# A nanobody against the ribosomal silencing factor RsfS

Our target is RsfS from Spirochaetota: MEKLISDLVSLINEKSGENLKVYDVSEITTITKFVFIVTANSNIHAQSLTKYVTDALLENNYGQYLMSKNVETNNPWILVDASDIIFHIFEAESREFYNLEKLYIRGTCLV

Our starting nanobody: DVQLVESGGGSVQAGGSLRLSCAASGRTSSIYFVAWFRQAPGKEREFVVAILRRDGLTSYADSVKGRFTISVDNAKDTVYLQMNSLKPEDTAVYYCAAPVKQPNSYSLREYWGLGTQVTVSS

The site spans target strands carrying W77, L79 and H88, a helical stretch from F97 to Y104, and loops around I31 and E72. Numbering runs sequentially along each chain, without an antibody scheme. Every structure and outcome here comes from computation, with nothing measured in an assay. Each variant is compared with the parent, our best design so far.

## The CDR3 loop near target E72

We begin with S105A. This binder serine hydrogen-bonds to the backbone of target N70. The predicted verdict is detrimental. Alanine rests against target E72 but has no hydroxyl, and the lost bond may explain the cost.

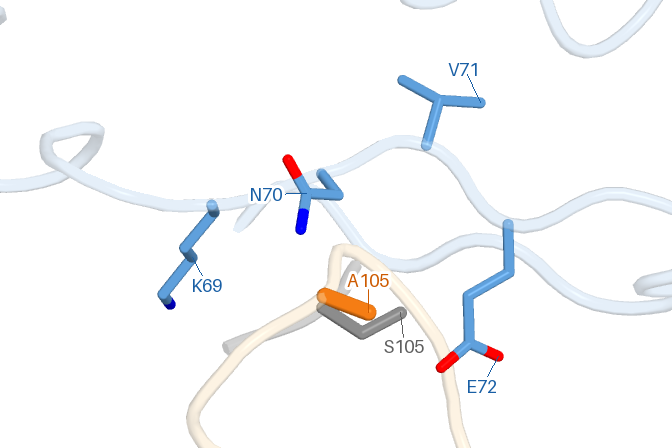
S105A beside target N70 and E72, with the old side chain gray, the new one orange and target residues blue. Only one of the repeated predictions is pictured each time, with dashes for its possible hydrogen bonds; only those that persist from model to model count as bonds in the text.

Next is Q102R, where the binder's glutamine only grazes target E72. The predicted outcome is essentially no change. Arginine forms a salt bridge with E72, but binder R109 loses its own, so we probably just trade one for another.

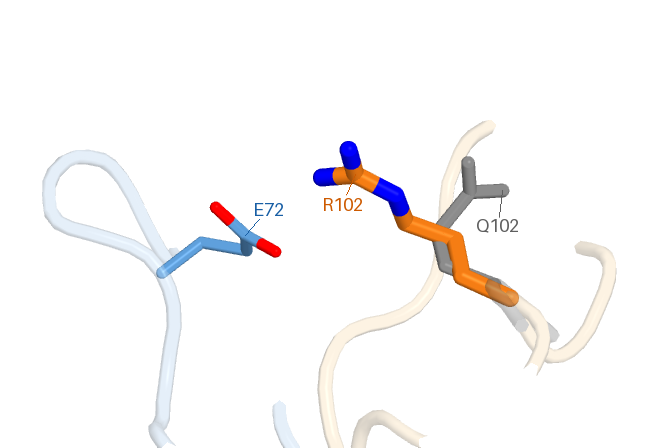
Q102R beside target E72.

## CDR1 and CDR2

Now take F33Y+D55S. Binder F33 lies against target W77, Y98, L100 and L103, while binder D55 touches target T29 and I31. For predicted binding, the pair is beneficial. Tyrosine keeps those contacts and adds a hydrogen bond to the Y98 backbone; serine retains only I31. The new bond is a plausible cause, though this variant cannot separate the substitutions. Both enter the parent.

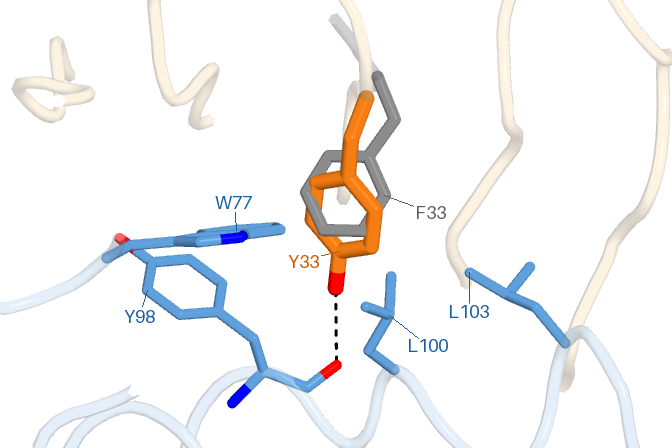
F33Y among target W77, Y98, L100 and L103.

## Along CDR3

Y106D replaces a binder tyrosine that contacts target T50, T54, S68, V71, L79 and V80 and hydrogen-bonds to the S68 backbone. Predicted binding deteriorates sharply. Aspartate keeps a backbone bond to L79 but otherwise touches only I78. A short, charged side chain seems a poor replacement in this largely nonpolar pocket.

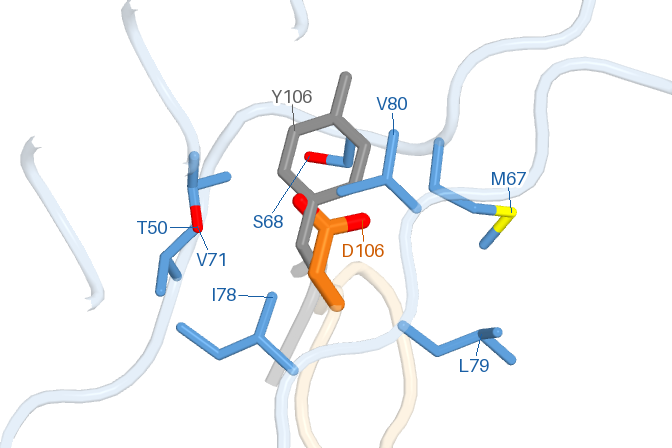
Y106D with target T50, S68, I78, L79 and V80.

R109S changes a binder arginine that has no consistent target contact in this parent. The computed verdict is inconsequential. Serine merely brushes target N75, so neither side chain appears to contribute much.

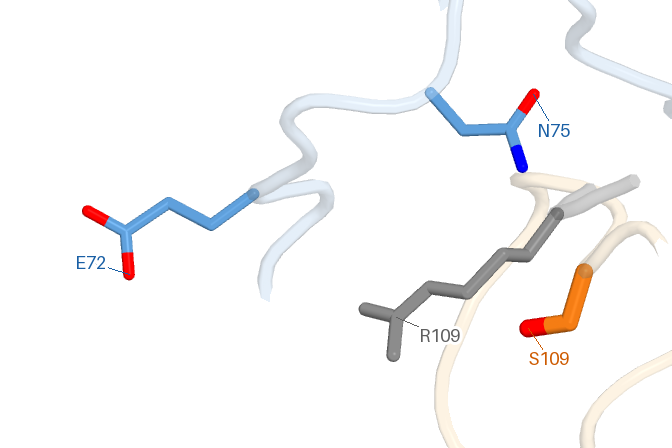
R109S near target E72 and N75.

Y106W returns to the binder tyrosine lying between target T50 and V80. The predicted outcome is a loss. Tryptophan still makes broad contact, now including target L66 and K69, but the bond to S68 goes, as do binder N104's bonds to target K69 and N70. The pocket seems to prefer tyrosine's shape and hydroxyl.

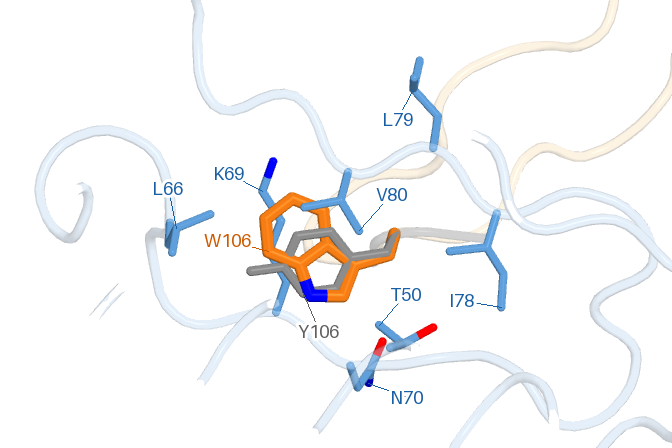
Y106W among target T50, L66, K69, L79 and V80.

## Facing the target's helical stretch

With S59Y we move to a CDR2 serine touching target K102 and L103. For predicted binding, the substitution is beneficial. Tyrosine keeps both contacts and reaches target N99, while binder A50 gains contact with L103. The ring probably covers more of the helical surface. We carry it forward.

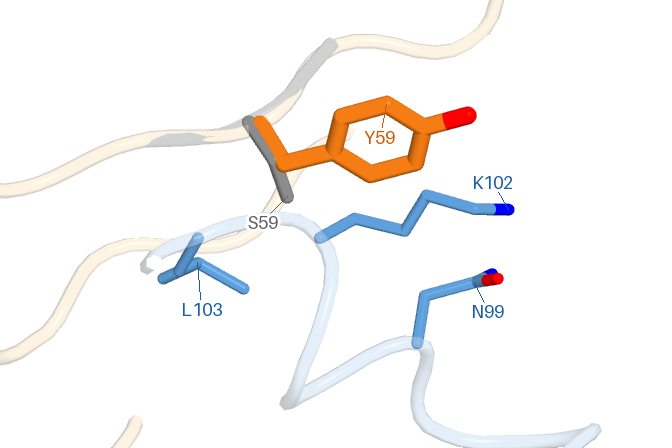
S59Y against target N99, K102 and L103.

Y33F restores the original binder residue, replacing a tyrosine that touches target W77, Y98 and L100 and bonds to the Y98 backbone. Predicted binding deteriorates greatly. Phenylalanine keeps the ring contacts but loses the bond, and two binder contacts with target N99 disappear. Only a hydroxyl has been removed, which suggests that it also drove the gain from F33Y+D55S.

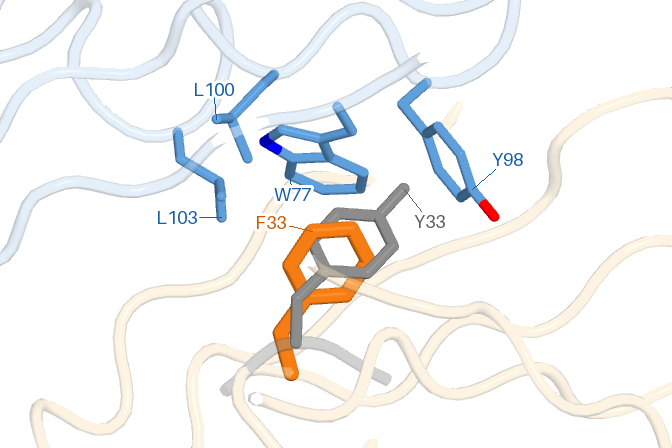
Y33F with target W77, Y98, L100 and L103.

## Around target W77 and L79

Consider Y32M+L108W. Binder Y32 contacts target L79 and H88 and hydrogen-bonds to target Y104. Binder L108 lies against target W77 and L79, pairing its backbone with W77. The predicted verdict is strongly detrimental. The nanobody can no longer be placed reliably, so we have no contacts to interpret. Tryptophan might crowd the strand, but either substitution could be responsible.

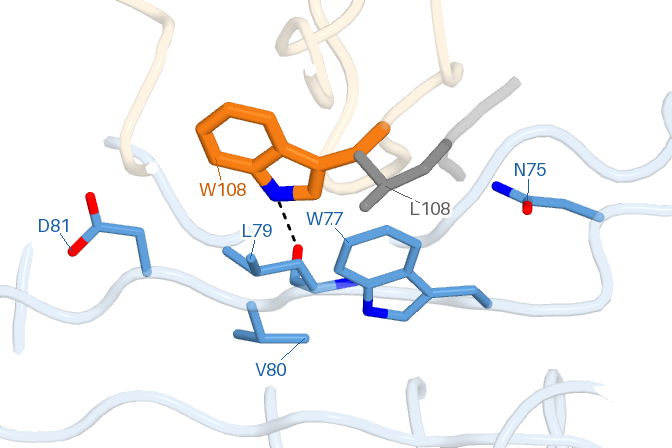
L108W by target N75, W77 and L79.

Y32G alone removes the binder ring that meets target L79, H88 and Y104. The predicted outcome is about the same as for the parent. Glycine makes no lasting target contact, so this tyrosine appears dispensable, however well connected it looks.

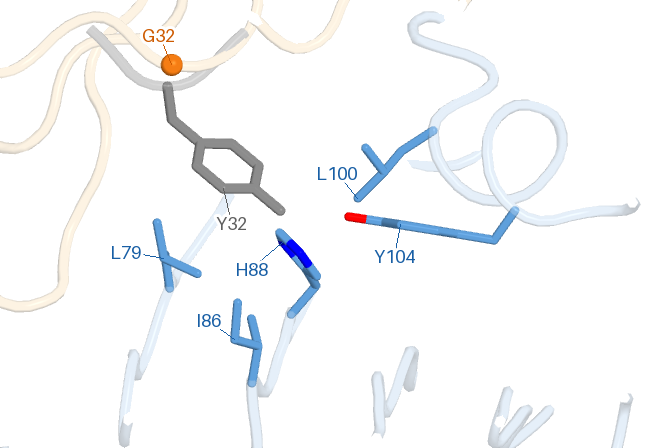
Y32G near target L79, H88 and Y104.

P99G+L108F changes two binder residues flanking target W77: the proline also touches target Y98, and the leucine target L79. For predicted binding, the pair is severely detrimental. Again, no dependable complex emerges. Glycine may loosen CDR3, or phenylalanine may fit badly. Both variants with an aromatic residue at 108 lose their placement, but neither isolates that substitution.

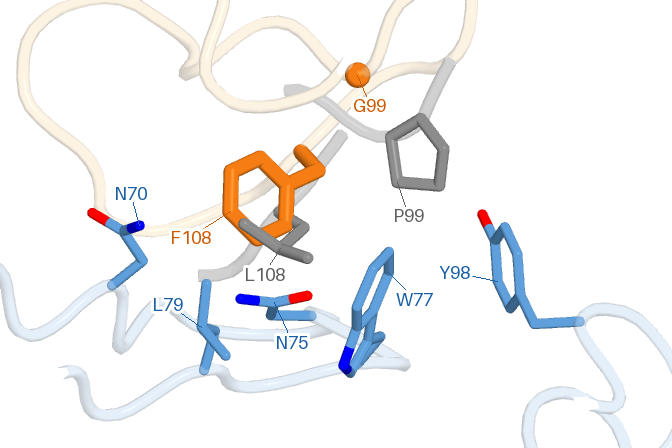
P99G+L108F around target W77, L79 and Y98.

Y32A+Y106W alters the binder's tyrosines on both sides of target L79, one reaching target H88 and the other target T50 and V80. Predicted binding deteriorates steeply. Alanine makes no regular contact, and tryptophan again lacks the bond to target S68. The earlier single substitutions make Y106W the likelier cause, although Y32A is untested alone and may add to the loss.

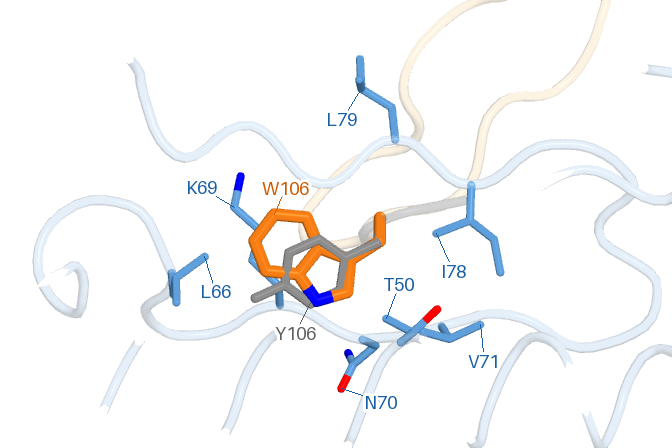
Y106W with target T50, L66, K69 and V71.

## Target residues Y98 to Y104

L52Y replaces a CDR2 leucine nestled against target L103 and Y104. The computed verdict is heavily detrimental. Tyrosine only skims target I86 and L103, and binder P99 loses contact with target Y98. The larger, rigid ring probably cannot settle where leucine does.

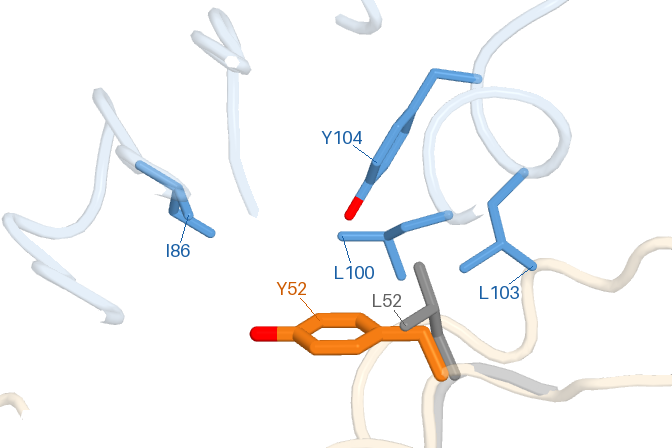
L52Y among target I86, L100, L103 and Y104.

P99L changes just the CDR3 proline touching target W77 and Y98. The predicted outcome is an improvement. Leucine has the same partners, while binder Y32, L52 and Q102 gain contacts with target W77, L100 and E72, respectively. A longer side chain or a freer backbone may let the loops settle better. This becomes the parent.

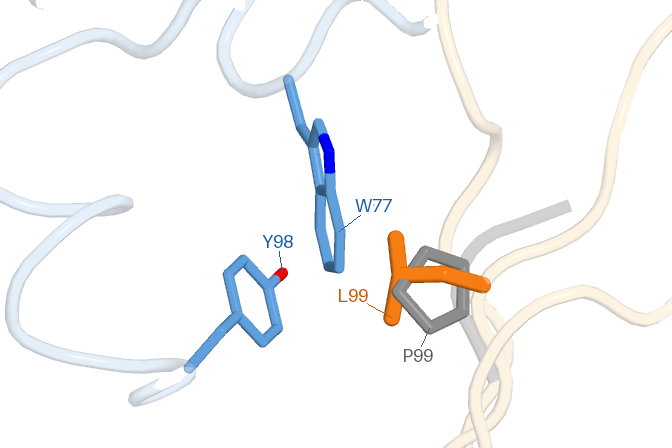
P99L against target W77 and Y98.

L99Q puts a polar side chain where that binder leucine meets target W77 and Y98. For predicted binding, it is neutral. Glutamine still touches W77 and hydrogen-bonds to Y98, suggesting that this position need not be hydrophobic. The parent keeps leucine.

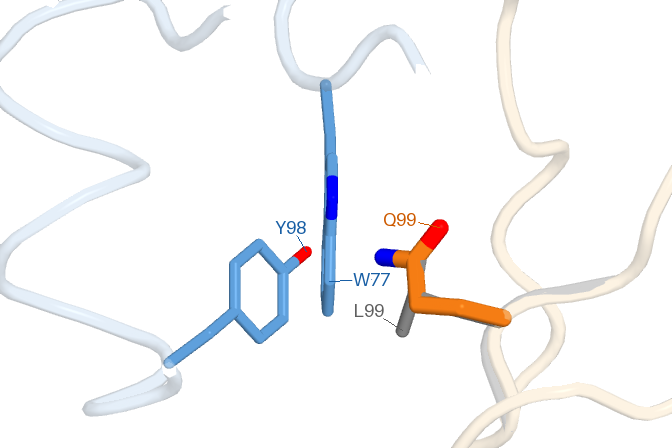
L99Q against target W77 and Y98.

## The loop around target N75

S107F replaces a binder serine that touches target E72 and hydrogen-bonds to target N75. Predicted binding remains comparable. Phenylalanine extends to target N43, Q47, T73 and I78, but the bond to N75 goes, along with binder Q102's bond to E72. Wider contact on this mostly polar surface may only offset those losses.

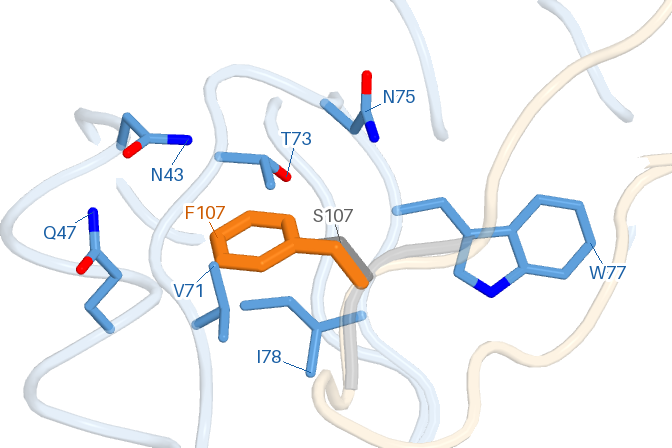
S107F among target N43, Q47, T73, N75 and I78.

## What the target wants

Our best design carries F33Y+D55S+S59Y+P99L and is predicted to bind far better than the start, with a confidently modelled interface.

Its sequence: DVQLVESGGGSVQAGGSLRLSCAASGRTSSIYYVAWFRQAPGKEREFVVAILRRSGLTYYADSVKGRFTISVDNAKDTVYLQMNSLKPEDTAVYYCAALVKQPNSYSLREYWGLGTQVTVSS

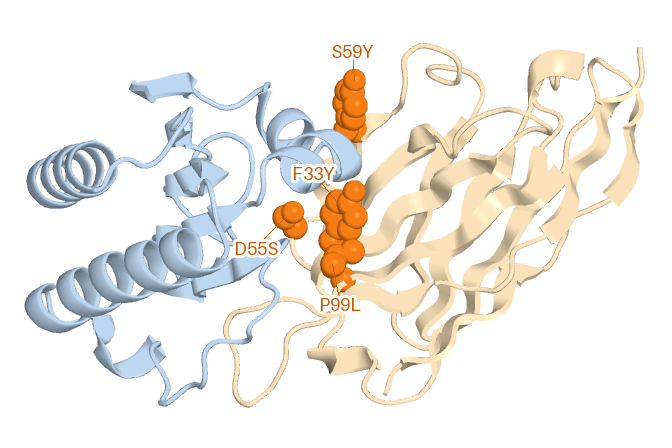
The final complex, with the target pale blue, the binder pale orange and side chains that differ from the start as orange spheres.

The predictions favor tyrosine at three binder positions: 33, with its hydroxyl bonded to the target's Y98 backbone; 59, across target N99, K102 and L103; and 106, in the pocket by target T50 and V80. They also favor leucine at binder 52, against target L103 and Y104, and leucine or glutamine at 99, beside target W77 and Y98. Serine is preferred to alanine at 105. Keeping the binder's L108 against the target strand is prudent, though that evidence comes only from paired substitutions.

Binder positions 32, 102, 107 and 109 each tolerate a very different side chain, without predicted gain. The changes to avoid are removing the hydroxyl at 33, putting tyrosine at 52, and replacing Y106 with either aspartate or tryptophan.